# Nanobody design against a Nitrospiraceae cyclic nucleotide-binding protein

The target was a cyclic nucleotide-binding domain-containing protein from Nitrospiraceae, possibly a single domain of it.

Target sequence: MLTTIEKVLLLQGVDIFLEAETEHLAKVATIAQEVRFAPGTIIFREGEPSDALYVTLEGMVSLRKDELEKAIVKERETFGLWALLDESPRLVTAVAMAETRALKIEREYLYDVLSSHFDIVRGILKCLVRMIRGSLEK

Starting nanobody (VHH), numbered sequentially along the chain: EVQLQESGGGLVQAGGSLRLSCAASGSFFSRGDFGWYRQAPGKQREVVAVISPDGKAYYVDSVKGRFTISRDNAKNTVYLQMNSLKPEDTAVYYCNVWHGYGFYDQEWGKGTLVTVSS

Co-folded model of the target and the binder:
């Protein structure tokens, strides 16, 4: 099992946490649970209630809408965040395409951390802006 | 605009090897994530391997140790070296590319057929 310190080191390289101060990541690390998925495992389905985000540590996850692959999530990338933030149902189905190790962060605990640490919120906002900017540059 | 052309497919006996190539046209090759996908008859297209712009490779478990994805930025080409081929590897193989900041902004090749006979 990963120690809190080991989790902090892994989280420092994650896109939504790039703006976060190390001591604030320690709080994220304390609420993060290690999870593993065998190849082919459906982690969550499109339309289900959103209850957690995931940070991929190893492996590869396919995000699918209407059976069409929309993205591949790799090491140090997150999935399951966006529907969580607006409390909407899962937007996509997440399927492990290889043996996958991840950190699961439950919604309730994440919201407590976000309410206290704007640097983490700023990192999330920057990721959203990059996604919107990419869409506009088409 | 990026355009992708696969080559190197064909018929091969089980245990054999093939090397697929994906030639990319366009000025953004070095910035893209590339993937090899396959679609077996009656099944959905599935990812096989992905390579990031910095050269880090990712594989599904069924091909780990047998397949190697690589990129040659000087030739604007991505390769899939397939060793120890099995009949279940039979599929049409596609390459695709996407940019790190536009998930739905994907370009696909036309595919190349790989048939592995027993």
């Amino acid at each position: 099992m990963l120690t809190t310190i080991e989790k902090v080191l892994l989280l420092q390289g994650v896109d939504i946490f790039l703006e976060a101060e190390t001591e604030h990541l320690a709080k994220v690390a304390t609420i993060a649970q290690e999870v593993r998925f065998a190849p082919g495992t459906i982690i969550f389905r499109e339309g289900e209630p959103s209850d957690a985000l995931y940070v991929t540590l190893e492996g590869m996850v396919s995000l699918r809408k209407d059976e069409l692959e929309k993205a591949i999530v790799k090491e140090r990338e997150t999935f399951g965040l966006w529907a969580l933030l607006d409390e909407s149902p899962r937007l996509v189905t997440a399927v492990a395409m290889a043996e996958t190790r991840a950190l699961k962060i439950e919604r309730e605990y994440l919201y407590d951390v976000l309410s206290s640490h704007f640097d983490i919120v700023r990192g999330i906002l920057k990721c959203l802006v990059r996604m919107i900017r990419g869409s506009l540059e088409k | 605009e990026v355009q992708l052309q696969e080559s190197g497919g064909g018929l091969v006996q089980a245990g054999g090897s093939l090397r697929l190539s994906c030639a990319a046209s366009g000025s953004f090759f070095s910035r893209g994530d590339f993937g090899w996908y396959r679609q077996a008859p009656g099944k959905q297209r599935e990812v096989v391997a992905v390579i990031s712009p910095d050269g880090k490779a990712y594989y599904v478990d069924s091909v780990k140790g047998r397949f190697t994805i690589s990129r040659d930025n000087a030739k604007n080409t991505v390769y899939l070296q397939m060793n120890s081929l099995k009949p279940e590897d039979t599929a049409v193989y596609y390459c695709n590319v996407w940019h790190g900041y536009g998930f739905y902004d994907q370009e696909w090749g036309k595919g190349t057929l790989v048939t592995v006979s027993s």

All structures and binding outcomes here were predicted by computation, and none was measured.

1. The D33N+D105E+Q106R variant probably bound less strongly than the starting design, according to the prediction. It neutralized an acid in the binder's CDR1, and in CDR3 it lengthened another acid and added a positive charge. Neither design could be placed reliably on the target, so no contact explained the difference.

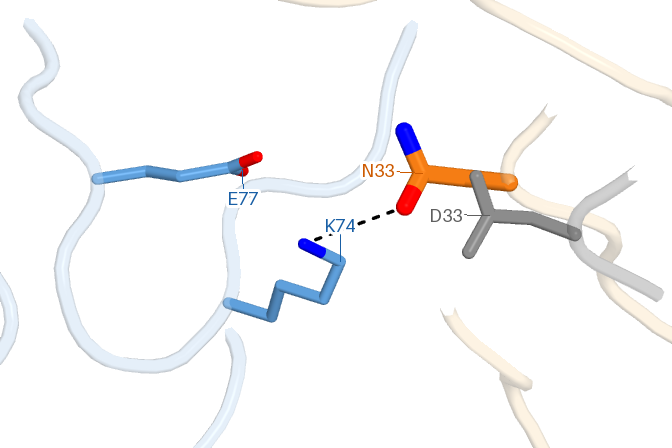
The binder's D33N substitution with target K74 and E77, showing the old side chain in gray, the new one in orange and target residues in blue. Dashes in these pictures mark polar contacts in a single prediction; some don't hold up in repeat predictions, and the text doesn't count them.

2. The F103P variant, modelled in complex with the target, was seemingly a weaker binder than the starting design. Proline removed an aromatic side chain from CDR3 and restricted the backbone there. The binding position remained uncertain, leaving the cause unknown.

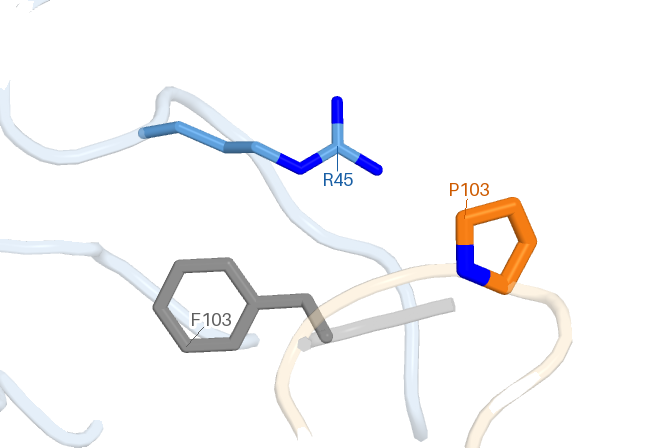
F103P with target R45, the old binder laid onto the new pose.

3. The Y101Q variant was predicted to bind the target worse than the starting design. A CDR3 aromatic ring gave way to a flexible polar side chain, but neither model was dependable enough to show what either residue touched.

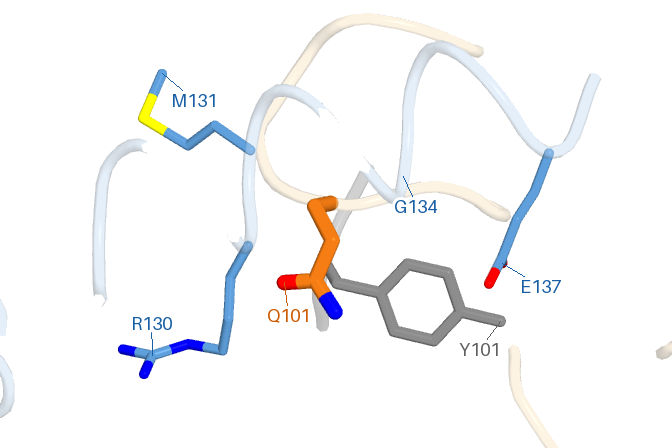
Y101Q with target R130, M131, G134 and E137.

4. The K56R+Y58N+Y59M variant was expected to bind less strongly than the starting design. It kept the positive charge at binder position 56 while removing two aromatic rings from CDR2. With no settled arrangement of the complex, the loss could not be traced to any one substitution.

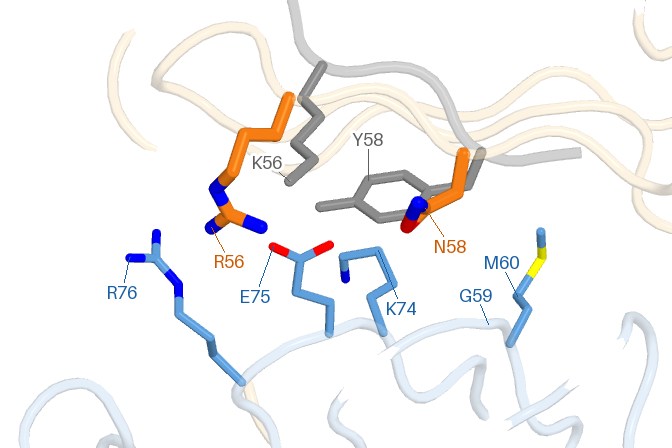
Y58N and K56R with target G59, M60, K74, E75 and R76.

5. The Y58F variant appeared in modelling to be a weaker binder than the starting design. Only the hydroxyl of this CDR2 tyrosine was removed. The docking was again too uncertain to say whether that group had a partner on the target.

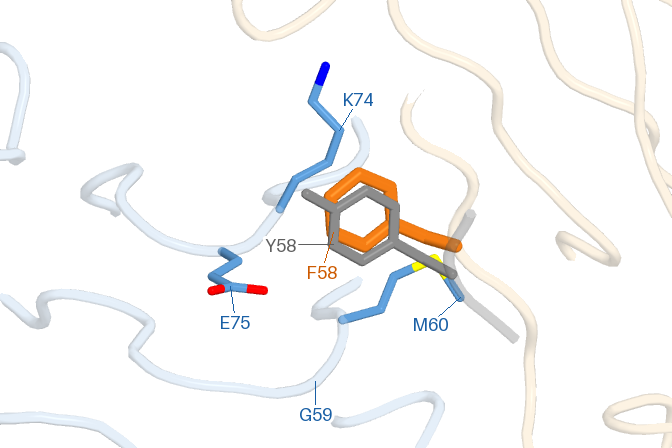
Y58F with target G59, M60, K74 and E75.

6. The G100K variant was predicted to bind the target far better than the starting design. The nanobody now took up a defined position, with the new CDR3 lysine forming a salt bridge to D15 on a target helix. Glycine has no side chain to offer this acid, and the added charge pair plausibly anchored the loop. G100K was carried forward as the best design so far.

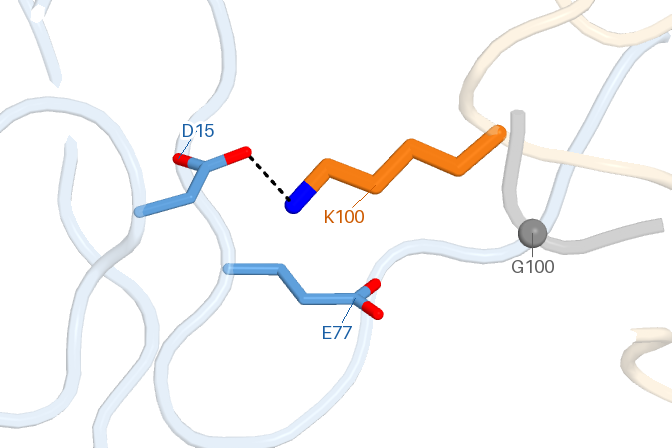
G100K with target D15 and E77.

7. The Y58I variant probably bound less strongly than the best design so far, by the computed estimate. In CDR2, the tyrosine had rested against target loop residues M60, K74 and E75, whereas isoleucine reached only M60 and K74. Binder V50 also lost target M60. Binder F28 gained contact with target K138, and binder Q106 made a hydrogen bond to the backbone of target E69, but these did not compensate. A broad ring seemed to cover this patch better than a short, branched side chain.

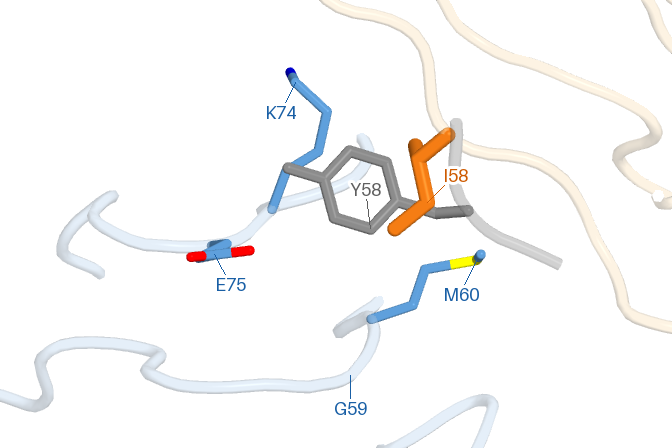
Y58I with target G59, M60, K74 and E75.

8. The K100D variant, modelled with the target, was seemingly a far weaker binder than the best design so far. Reversing the charge removed the salt bridge to target D15, and the aspartate found no lasting partner. The neighbouring binder residue Y101 also lost its hydrogen bond to D15 and its contact with target M131. An acid facing another acid may have displaced this stretch of CDR3.

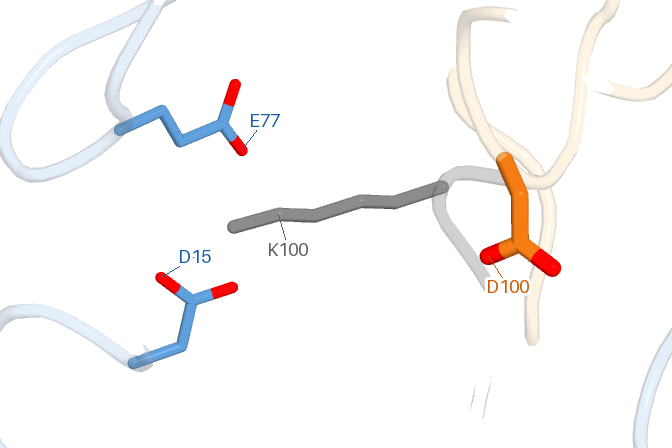
K100D with target D15 and E77.

9. The D33Y variant was predicted to bind the target far worse than the best design so far. The CDR1 aspartate had formed a salt bridge with target K74, despite lying near the like charge of target E77. With tyrosine there, the complex could no longer be modelled reliably. The salt bridge was probably worth more than any relief from repulsion, although the ring's bulk may also have interfered.

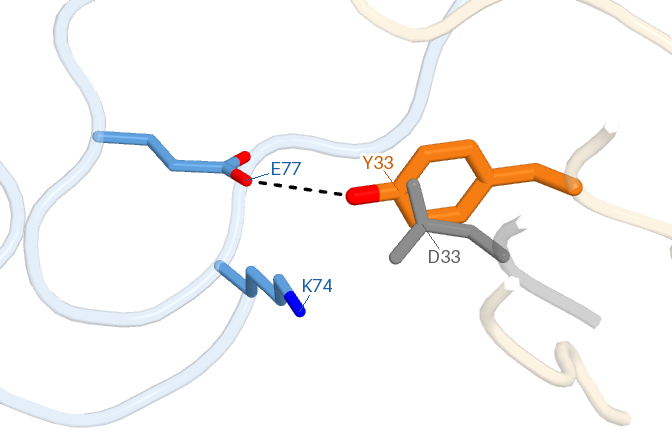
D33Y with target K74 and E77.

10. The Y101Q variant, this time made with K100 present, was expected to bind less strongly than the best design so far. The tyrosine had hydrogen-bonded to target D15 and R130 and lain against D15, R130 and M131, all in helices. Glutamine kept contact with R130 and gained a backbone-to-backbone hydrogen bond with target G134, but lost the rest. Tyrosine's combination of a flat ring and a polar tip appeared to suit this partly charged, partly nonpolar surface.

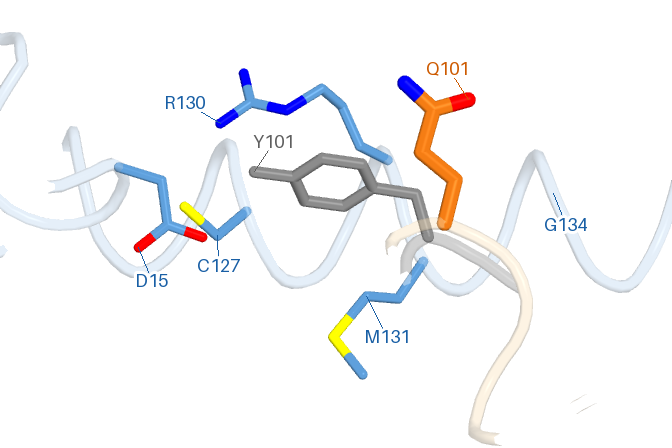
Y101Q with target D15, C127, R130, M131 and G134.

11. The V50Q variant looked, in the model, a far weaker binder than the best design so far. The CDR2 valine had sat against target M60, I72 and K74, and with glutamine the nanobody had no dependable placement. A longer, polar side chain was probably hard to fit against the methionine, the isoleucine and the hydrocarbon stem of the lysine.

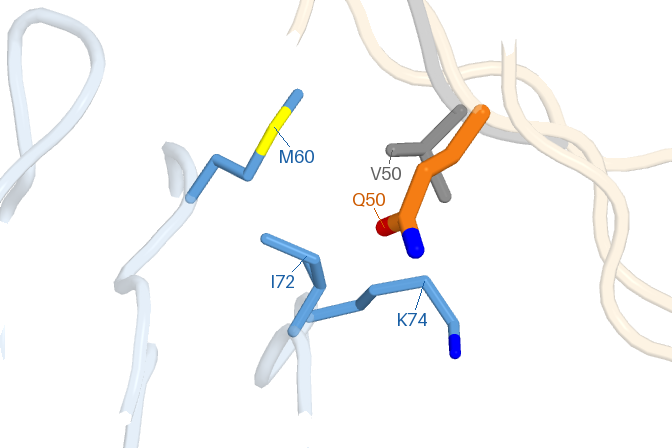
V50Q with target M60, I72 and K74.

12. The D33L+Y59W+Y101S variant was predicted to bind the target far worse than the best design so far. It removed the acid that paired with target K74 and the ring that engaged target D15, R130 and M131. It also enlarged binder residue 59 in CDR2, which had only grazed target M60 and A98. No reliable complex remained. The result agreed with the earlier losses at binder positions 33 and 101, but the three effects could not be separated.

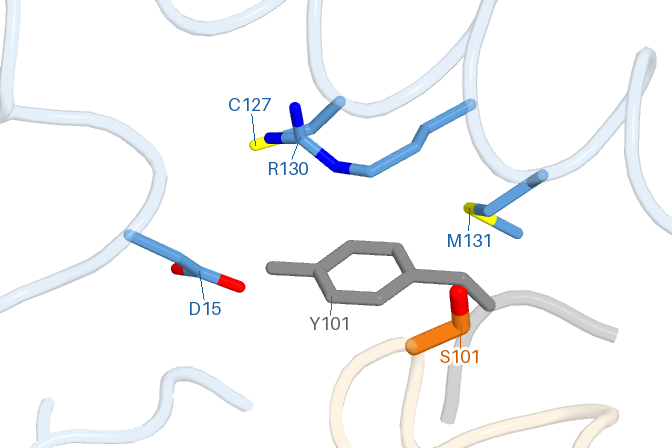
Y101S with target D15, C127, R130 and M131.

13. The K56Y variant probably bound far less strongly than the best design so far, as computed. The CDR2 lysine had formed a salt bridge with target E75, which tyrosine merely brushed. Binder framework residue V47 also lost target I72 and M97, and binder V50 lost target M60, while binder Q106 gained a hydrogen bond to the backbone of target K70. The charge pair may have helped hold the adjoining nonpolar surfaces together.

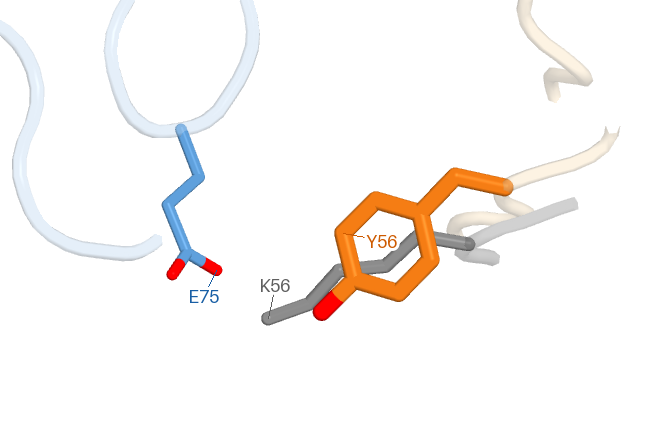
K56Y with target E75.

14. The F28S+F103P+Q106R variant, modelled in complex with the target, was seemingly a stronger binder than the best design so far. Binder position 28 in CDR1 had no persistent contact before or after. In CDR3, proline gave up the phenylalanine's contacts with target M131 and S135 and only skimmed G134. Arginine kept the glutamine's contact with target K70 and added a salt bridge to E69 on the same strand, along with a hydrogen bond to the E69 backbone. That pairing was a plausible source of the gain, but no variant isolated it. F103P and Q106R had each appeared in a poorer variant before K100 was present, so their effects may depend on context. All three substitutions were carried forward.

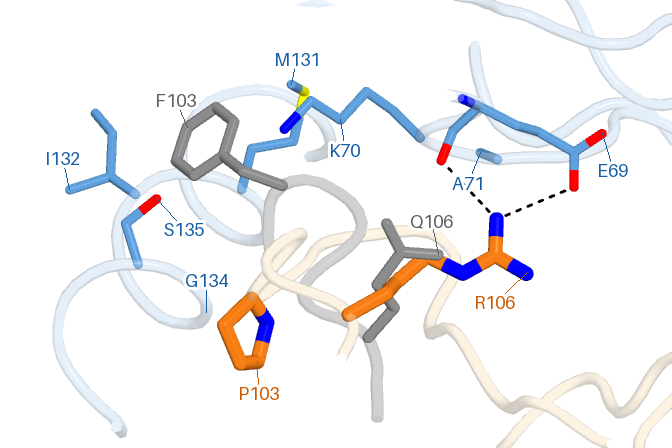
Q106R and F103P with target E69, K70, A71, M131, I132, G134 and S135.

15. The G102A variant was predicted to bind the target better than the best design so far. Like the glycine, the CDR3 alanine made only slight contact with target G134, so direct contact did not explain the gain. Elsewhere, binder Y104 came to lie against target K70 and A71 and binder V47 against target M60, while binder V50 lost target I72 and binder Y101 lost target C127. Alanine allows fewer backbone conformations than glycine and may have steadied the loop in a useful shape. G102A was carried forward.

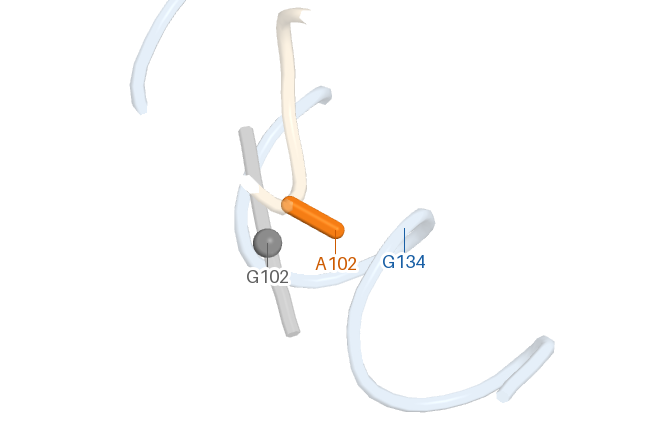
G102A with target G134.

16. The V50T+Y59H+D105K variant was expected to bind far less strongly than the best design so far. In CDR2, threonine kept only a light touch on target M60 and K74, and histidine lost the tyrosine's marginal contact with target M60 and A98. In CDR3, lysine traded the aspartate's contact with target K138 for hydrogen bonds to the backbone of target G134, S135 and E137, and contact with S135. Binder V47 also lost target M97, and binder Y58 lost target K74 and E75. The new hydrogen bonds apparently could not offset looser packing around CDR2, though no single substitution could be blamed.

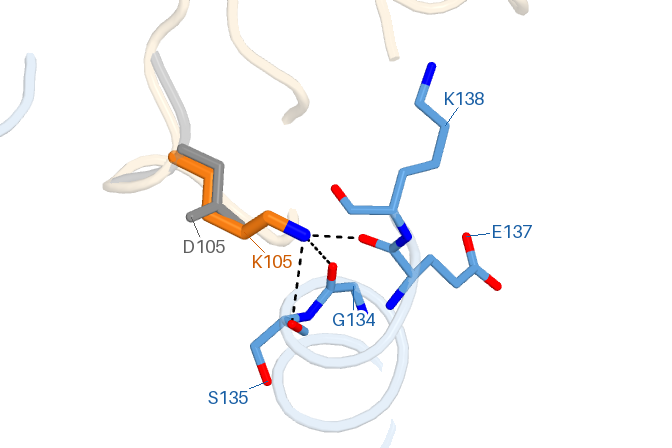
D105K with target G134, S135, E137 and K138.

17. The S52T+Y58F+K100S variant came out of modelling as a far weaker binder than the best design so far. In CDR2, threonine met target K74 more fully than serine had, and phenylalanine kept the tyrosine's contacts with target M60, K74 and E75. Serine at binder position 100 lost all steady contact, including the salt bridge to target D15. Binder W98 lost target I72, and binder Y101 exchanged target M131 for G134. Given the K100D result, the missing lysine was the likeliest cause, although it was not tested alone here.

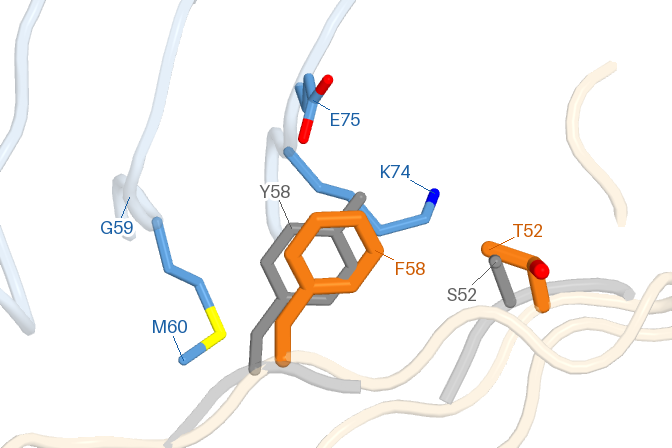
Y58F and S52T with target G59, M60, K74 and E75.

18. The P103K variant was predicted to bind the target far worse than the best design so far. The CDR3 proline had only lightly touched target K70 and A71, and the lysine instead made a hydrogen bond through its backbone to target K138. Binder Y104 moved from K70 and A71 to K138, and binder V47 lost target M60. The proline may have mattered in this design by shaping the loop so that Y104 faced the target strand.

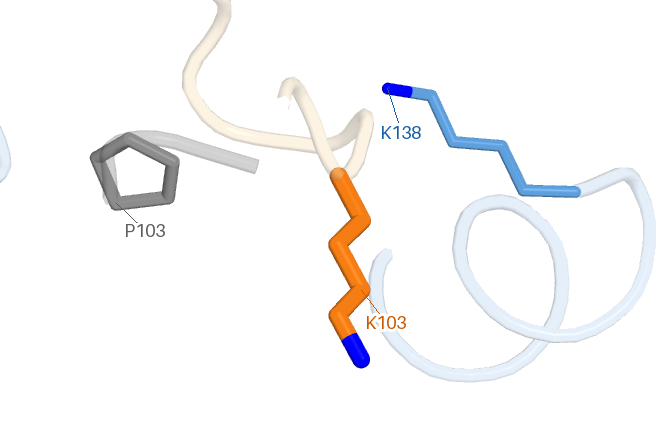
P103K with target K138, the old binder laid onto the new pose.

The best design overall was variant 15, which carried F28S+G100K+G102A+F103P+Q106R. It was predicted to bind far better than the starting design, and its interface was modelled with confidence.

Final sequence: EVQLQESGGGLVQAGGSLRLSCAASGSSFSRGDFGWYRQAPGKQREVVAVISPDGKAYYVDSVKGRFTISRDNAKNTVYLQMNSLKPEDTAVYYCNVWHKYAPYDREWGKGTLVTVSS

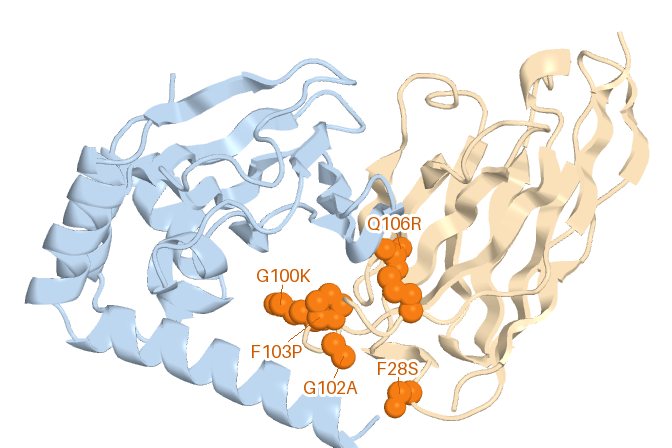
The whole final complex, with the target in pale blue, the binder in pale orange and the side chains that differ from the start as orange spheres.

The predictions favored a binder that met the target's charged residues with opposite charges. The clearest case was binder K100 against target D15, followed by binder D33 against target K74 and binder K56 against target E75. Binder R106 paired with target E69, although its benefit was seen only alongside other substitutions. In the framework, binder E46 paired with target R64 and binder Y37 hydrogen-bonded to target E69, but neither position was varied.

The models also favored nonpolar cover for target M60, I72 and M97, supplied by binder V47, V50, V60 and W98, with a compact hydrophobic side chain preferred at position 50. Tyrosine suited binder position 58, against target M60, K74 and E75, and position 101, where it hydrogen-bonded to target D15 and lay against R130 and M131. Within CDR3, A102 and P103 were favored despite touching little, probably because they positioned binder Y104 against target K70 and A71.

The changes to avoid, on these predictions, were removing or reversing the charges at binder positions 33, 56 and 100, putting a polar residue at 50, giving up the rings at 58 and 101, and replacing P103 with lysine. New backbone hydrogen bonds did not make up for lost salt bridges or packing.